Our target is dimethyladenosine transferase from Actinomycetota: MSTDRVSVTRTIPAPADRIFAVLADPARHAEIDGSGTVTAARGGSRTLRQGDSFGMDMRWGLRYATRNEVVELEPDRVIAWRTLAPFPLRLLFTGRTWRYDLRPVEGGTQVTETWDVSTEAPLGRPAVRRLADSTRRSMERTLERLEAVVADGHQR

We start from this nanobody, numbered sequentially along its chain: EVQLVESGGGTVQPGGSLRLSCEVSGTGFDIAALGWDRQAPGKQRELVATIFTPGVTVYADSVKGRFAISRDKDKNTVYLEMNNLKPEDTAVYYCDVYLLNEHSVFKADSWGQGTQVTVSS

Computed backbone of the complex, before any changes:
């Protein structure tokens, strides 16, 4: 079993297409981001497709921007992306993968969020792996916020 | 806030050597890499050398074999040993800090004053 994956799961009482619409729109990511670092999407609201790139404005004491690539997308079921590191960083930091799996269940949708360090280059993994505990906490907050956002469409 | 203080620049003749240093403070952040870039008058800023946390080093082709980057983990100091200096190495040299969090690896948007290196006959 790989120790380079962290997954959290939450059943959200909403249909999969409503949940997916939030995940597939970078402009909505700041609303759900459990890390507190995502501030805005670059380029505004849109629905992502397989192979699309999107940028996010970030703040973590310091301001920075990310560039992300959608690596898997199955409408209403799966979306995954990898955050691309700029040169020279990508020589060791090839990008961990963020993945959401949506499964319809009685009472709503089972949403599984996965953070996968195994997509990093081997020499970069130890440094990224050290973030697993804090990342799990952020992922749990993301799913809580995602539930709130899809339940409360008239307040936002 | 990450603060960077570069030093060690100066004027040397072609073929000379210099050692640059950069002290990094404000280290509440996970550091992915440290490095050096430079900017000559009228030119774009360019990457010179990077040392990653596991010790891996990368150099620009123009300086490979002449420059050596190293790090003192105990003092959060990065060094650039420059040998066989050429007039085209004349530039202001800046130290870079690359940070890591759960989302990404990125260059910190902080820099020092830089340190001038001048190679003249």
């Amino acid at each position: 079993m790989s120790t380079d994956r962290v997954s959290v799961t939450r059943t959200i009482p909403a249909p999969a297409d409503r949940i997916f619409a939030v995940l597939a729109d970078p402009a909505r990511h700041a609303e759900i981001d459990g890390s507190g670092t995502v501030t805005a999407a670059r380029g505004g609201s849109r629905t992502l497709r397989q192979g699309d790139s999107f940028g996010m404005d970030m703040r973590w004491g310091l301001r920075y921007a990310t560039r992300n690539e959608v690596v898997e997308l199955e409408p209403d079921r799966v979306i995954a992306w990898r955050t691309l590191a700029p040169f020279p960083l990508r020589l060791l930091f090839t990008g961990r993968t963020w993945r959401y799996d949506l499964r319809p269940v009685e009472g709503g949708t089972q949403v599984t969020e996965t953070w996968d360090v195994s997509t990093e280059a081997p020499l970069g993994r130890p440094a990224v792996r050290r973030l697993a505990d804090s990342t799990r906490r952020s992922m749990e907050r993301t799913l809580e916020r995602l539930e709130a956002v899809v339940a409360d469409g008239h307040q936002r | 806030e990450v603060q960077l203080v570069e030093s060690g620049g100066g004027t040397v003749q072609p073929g000379g050597s210099l050692r640059l240093s950069c002290e990094v403070s404000g280290t509440g952040f996970d550091i992915a890499a440290l490095g050096w870039d430079r900017q000559a008058p009228g030119k774009q800023r360019e990457l010179v050398a990077t040392i990653f946390t596991p010790g891996v080093t990368v150099y620009a082709d123009s300086v490979k074999g002449r420059f050596a980057i190293s790090r003192d983990k105990d003092k959060n100091t990065v060094y650039l040993e420059m040998n066989n200096l050429k007039p085209e190495d004349t530039a202001v040299y800046y130290c870079d800090v690359y940070l890591l969090n759960e989302h990404s690896v990125f260059k910190a948007d902080s820099w020092g004053q830089g340190t001038q290196v001048t190679v003249s006959s």

Every structure and binding outcome here is predicted, not measured.

## Round 1: positions 100 and 106

We begin in the binder's CDR3 loop, with L to F at position 100 and F to I at 106. The leucine rests against target F93, A127, V128 and L131, the phenylalanine against target W60 and Y64. Predicted affinity falls, so the starting sequence remains our working design. The variant cannot be placed reliably, leaving no contacts to explain why.

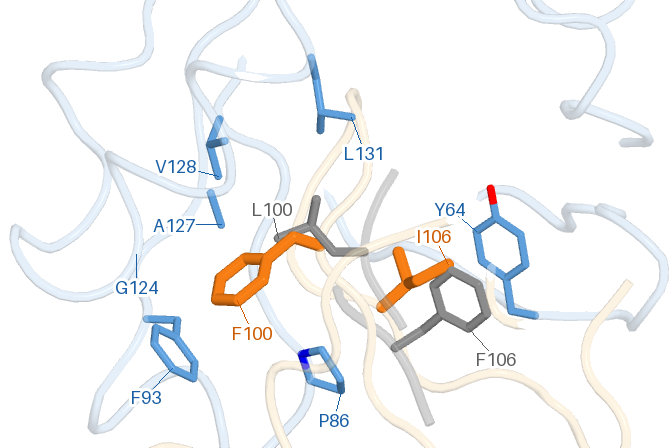
Substitutions 100 L to F and 106 F to I, old side chains gray and new orange, with target residues including Y64, F93 and L131 blue. The close-ups each come from a single predicted structure, whose polar contacts are dashed; the discussion ignores those that don't recur across predictions.

## Round 2: positions 100 and 104

Next come L to M at position 100, in that same hydrophobic patch, and S to A at 104, which grazes target Y64, T66, T83 and R96. With these, the binder is expected to bind about as tightly, and neither is kept. Both hold their contacts, and binder E102 gains target W98. Flexible methionine seems a fair stand-in for leucine.

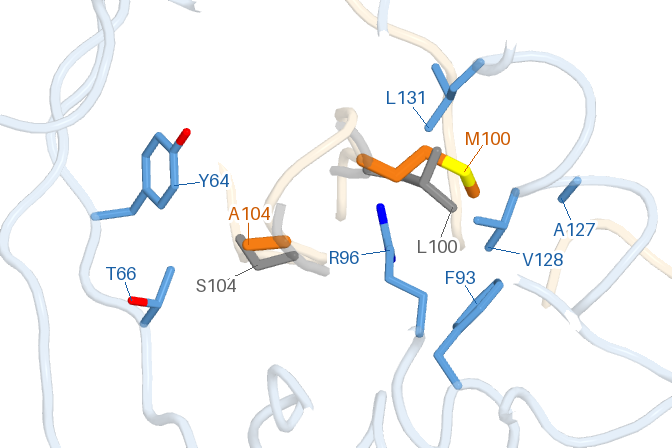
Substitutions 100 L to M and 104 S to A, with target Y64, F93 and L131.

## Round 3: positions 54 and 103

Now take P to T at position 54 and H to N at 103. The CDR2 proline touches target L92. The histidine contacts target M58 and W98 and hydrogen-bonds to D33, S35 and, through backbone, T83.

Owing to this pair, the modelled complex strengthens, and both carry forward. Threonine still touches L92, while asparagine keeps M58 and bonds to target T37 and Y64. Binder D30 loses its salt bridge to target R130. The rearranged hydrogen bonds may help, but we cannot separate the substitutions.

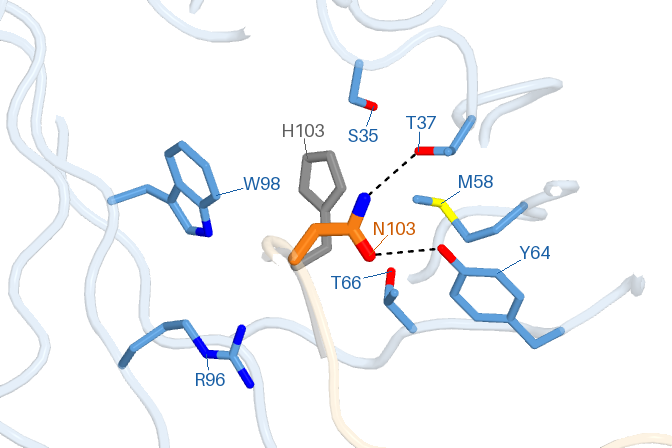
H to N at 103, with target T37, M58 and Y64.

## Round 4: positions 54 and 58

Here we have T to F at position 54 and V to M at 58, which touch target L92 and L91 respectively. Computed affinity drops below the working design's, so both go. Methionine keeps L91, and phenylalanine adds target F93, L123 and G124. Extra contact doesn't explain a loss, though the bulk may fit poorly.

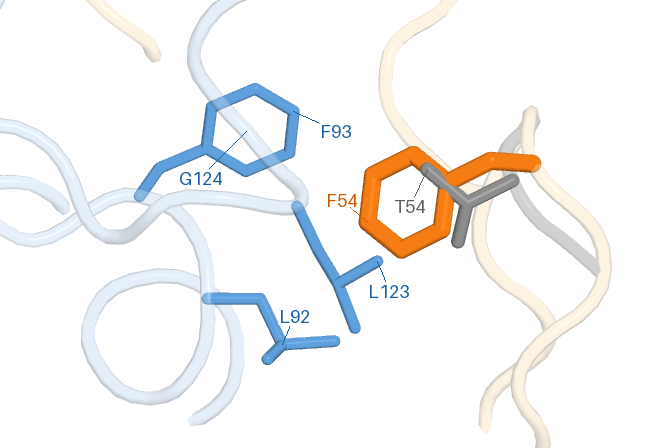
T to F at 54, with target L92, F93, L123 and G124.

## Round 5: position 106

Consider F to L at position 106 alone, where the ring lies against target Y64. With leucine, the binder is expected to bind less tightly, so phenylalanine stays. Leucine still reaches Y64, but a flat aromatic ring probably matches that tyrosine better.

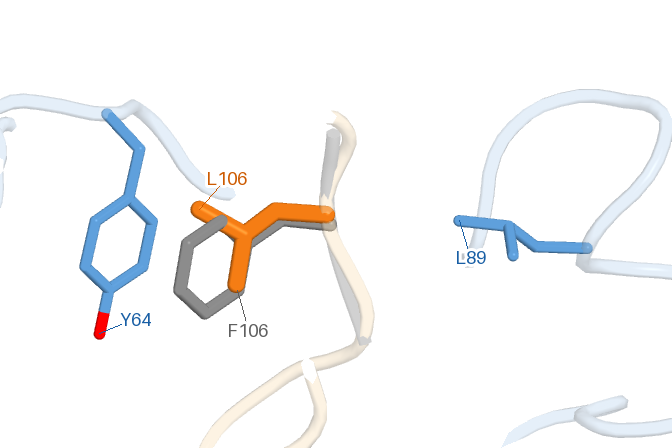
F to L at 106, with target Y64 and L89.

## Round 6: positions 101 and 107

This round pairs N to Q at position 101 with K to V at 107. The asparagine touches target W60, hydrogen-bonds to Y64 and makes a backbone bond to R96; the lysine skims target L89. The predicted complex weakens sharply, and we keep neither. Glutamine preserves the contacts and valine has no steady partner, so the contacts leave this large loss unexplained.

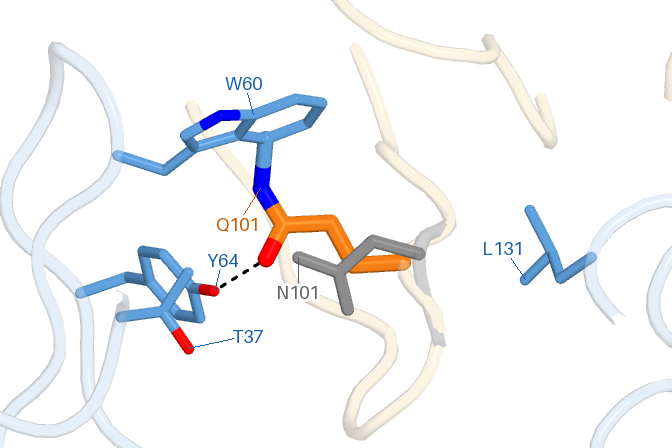
N to Q at 101, with target W60 and Y64.

## Round 7: position 105

What about V to T at position 105, where valine sits against target L89 and F93? Predicted affinity improves, and threonine joins the working design. It keeps both neighbours and adds a hydrogen bond to target R96. That is the likely benefit: threonine has nearly valine's shape, with a hydroxyl replacing a methyl.

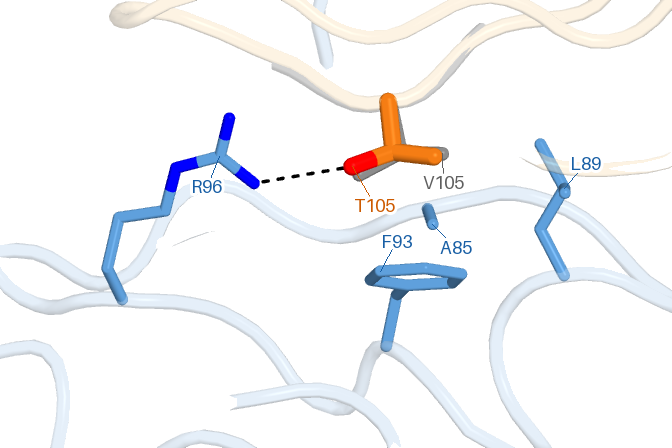
V to T at 105, with target L89, F93 and R96.

## Round 8: positions 32 and 104

Next are A to V at position 32, in CDR1 beside target F93, and S to A at 104, which now makes a backbone bond to target R96. With these, the binder is expected to bind more tightly, and both stay.

Valine keeps F93, and alanine trades the R96 bond for contact with target Y64. Binder E102 and F106 lose target W115 and W60 respectively. Since this alanine was part of a neutral pair earlier, valine may be filling space usefully, but that isn't isolated.

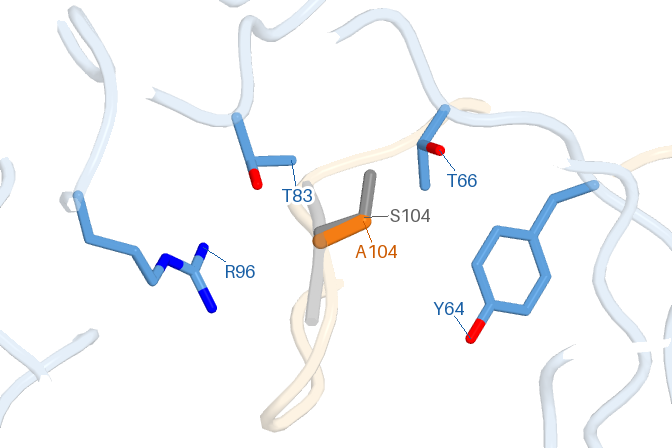
S to A at 104, with target Y64 and R96.

## Round 9: positions 32 and 50

Now we see V to L at position 32, against target F93, and T to N at 50, against target P88. The modelled complex weakens greatly, and both are dropped. Those contacts persist, but binder T54 and A104 lose theirs, while binder V2 and A108 meet target L62. Perhaps the larger side chains shift the whole binder.

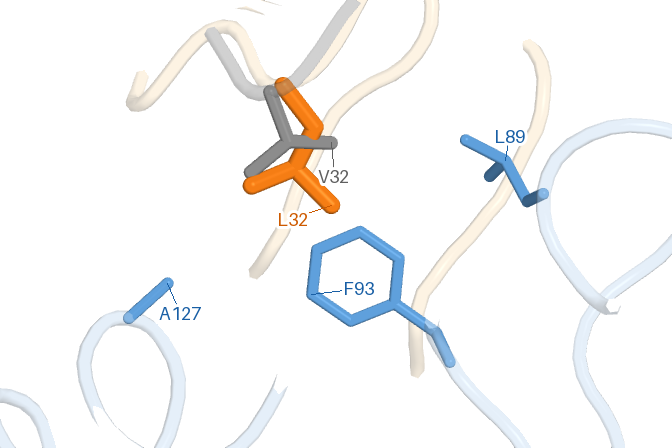
V to L at 32, with target L89, F93 and A127.

## Round 10: position 53

Take T to L at position 53, a CDR2 residue without a consistent target partner. Predicted affinity is about unchanged, and we retain threonine. Leucine finds no partner either, which probably explains the indifference.

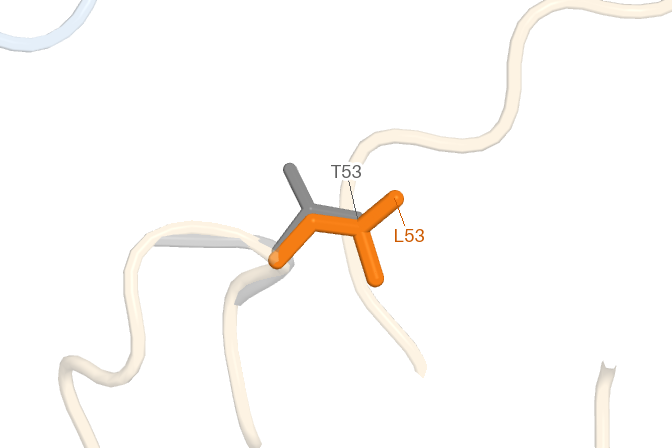
T to L at 53, with no target residue close enough to draw.

## Round 11: positions 54 and 105

Here are two reversions, T to P at position 54 and T to V at 105. The first threonine touches target L92; the second meets target L89 and F93 and bonds to R96. With both reverted, the binder is expected to bind far less tightly, so the threonines stay. The R96 bond disappears and binder V56 loses L92, either of which could contribute.

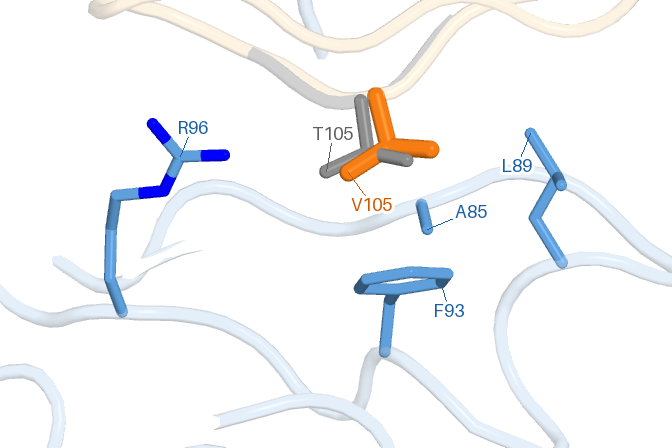
T to V at 105, with target L89, F93 and R96.

## Round 12: position 105

Now comes T to V at position 105 alone, replacing the hydroxyl that bonds to target R96. Owing to this substitution, the computed complex weakens, and threonine remains. Valine keeps the hydrophobic contacts, pointing to the missing bond as the cause. The previous round's steeper fall suggests binder T54 matters too.

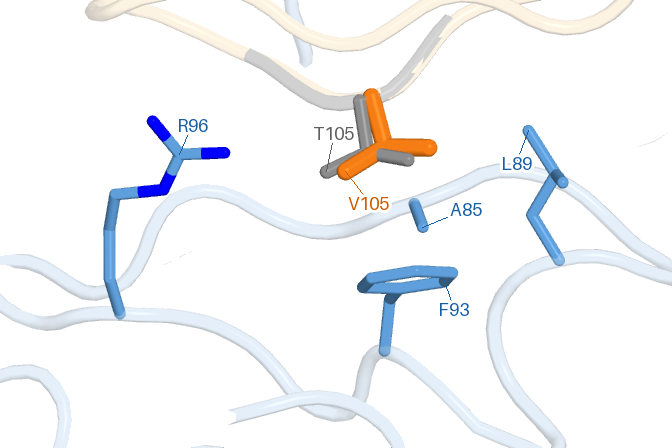
T to V at 105, with target A85, L89, F93 and R96.

## Round 13: positions 33 and 101

We turn to A to Q at position 33 and N to F at 101. The alanine grazes target L89, while the asparagine engages target W60, Y64 and R96. Predicted affinity falls steeply, and the pair is discarded. Glutamine presses against L89, and phenylalanine gains target T37 but loses the Y64 bond. Either that loss or a polar amide beside leucine could be costly.

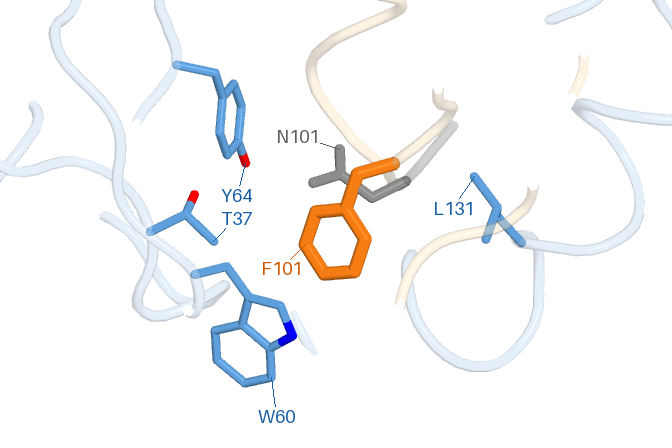
N to F at 101, with target T37, W60 and Y64.

## Round 14: positions 29 and 52

This round makes F to Y at both positions 29 and 52. The first ring touches target W60 and L62, the second target L89, L92 and F93. With tyrosines, the binder is expected to bind less tightly, so the phenylalanines stay. The contacts survive, and the hydroxyls even bond to the backbone of target W60 and P88. Those bonds may not repay the cost of shedding water.

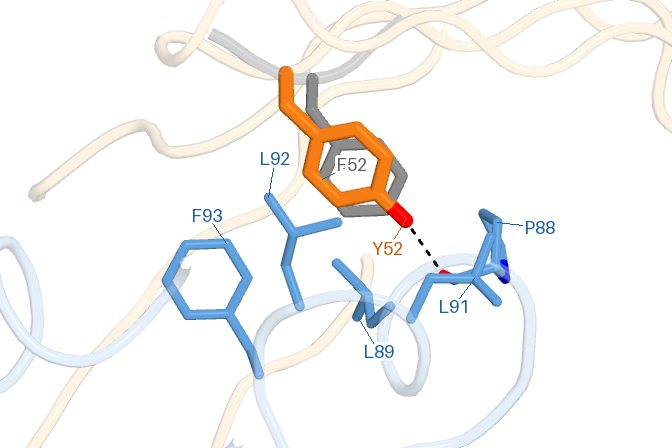
F to Y at 52, with target P88, L89, L92 and F93.

## Round 15: positions 102 and 107

Next are E to W at position 102 and K to M at 107. The glutamate hydrogen-bonds to target S134, S138 and the T135 backbone; the lysine brushes target L89. The modelled complex weakens greatly, and neither is kept. Methionine still only brushes L89. Tryptophan reaches target T37, W60 and W98 but gives up those bonds, and binder N103 loses contacts. It plausibly disrupts a polar network.

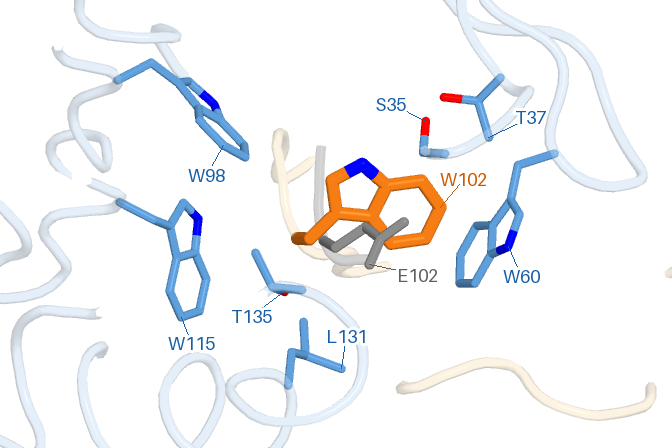
E to W at 102, with target T37, W60, W98 and T135.

## Round 16: positions 101 and 110

N to F at position 101 returns, now with S to M at 110. The asparagine engages target W60, Y64 and R96, and the serine grazes target L62. Predicted affinity improves, and both enter the working design.

Phenylalanine again exchanges the Y64 bond for target T37, while methionine has no steady contact. Binder F29 gains Y64. The ring against W60 plausibly helps, which would implicate glutamine 33 in round 13, though neither round isolates it.

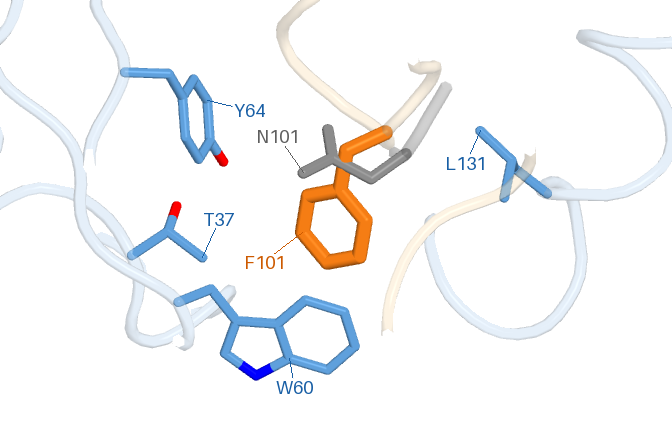
N to F at 101, with target T37, W60, Y64 and L131.

## Round 17: positions 100 and 105

Consider L to A at position 100, against target A127, V128 and L131, with T to V at 105, bonded to target R96. With these, the binder is expected to bind much less tightly, and both go. Alanine scarcely reaches L131, and valine lacks the bond. The loss exceeds valine's alone in round 12, suggesting that leucine's bulk counts.

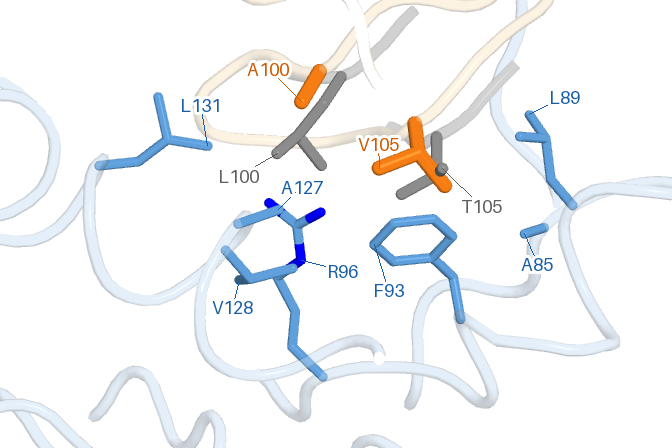
Substitutions 100 L to A and 105 T to V, with target R96, A127, V128 and L131.

## Round 18: positions 101 and 106

Here we have F to N at position 101, beside target T37 and W60, and F to L at 106, beside target Y64. Owing to these, the predicted complex weakens sharply, so both rings stay. Asparagine regains its Y64 bond and leucine still touches Y64, but binder F29 and N103 lose that residue. The fall is steeper than with leucine alone in round 5, suggesting that F101 contributes.

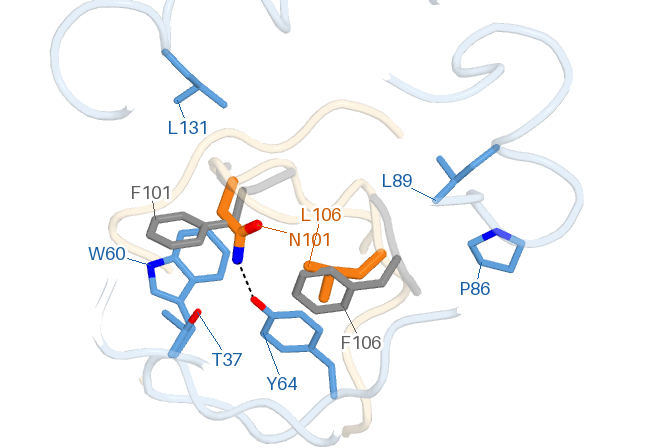
Substitutions 101 F to N and 106 F to L, with target T37, W60 and Y64.

## What this target wants

The best design comes from round 16 and is predicted to bind far better than the start. It carries V32, T54, F101, N103, A104, T105 and M110: EVQLVESGGGTVQPGGSLRLSCEVSGTGFDIVALGWDRQAPGKQRELVATIFTTGVTVYADSVKGRFAISRDKDKNTVYLEMNNLKPEDTAVYYCDVYLLFENATFKADMWGQGTQVTVSS

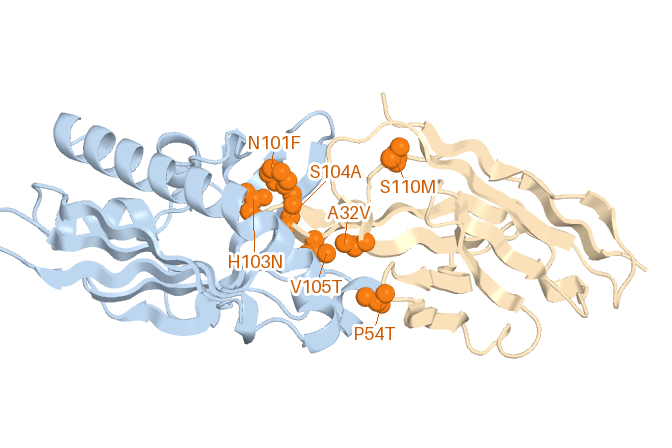
The final complex, target pale blue and binder pale orange, with side chains changed from the start as orange spheres.

The predictions favor a CDR3 that combines hydrophobic fit with well-placed polar groups. That means leucine or methionine at binder position 100 against the target's A127 to L131 stretch, and phenylalanines at binder 101 and 106 for target W60 and Y64. Binder E102 supplies hydrogen bonds to target S134 and S138, binder N103 to target T37 and Y64, and binder T105 to target R96, the best-isolated gain.

Around that loop, they favor phenylalanines at binder 29 and 52 and modest side chains at 32 and 54. They disfavor leucine at 106 and valine at 105. On the evidence of paired substitutions, they also disfavor alanine or phenylalanine at 100, tryptophan at 102, tyrosines at 29 and 52, and amides at 33 and 50 beside the target's hydrophobic P88 and L89.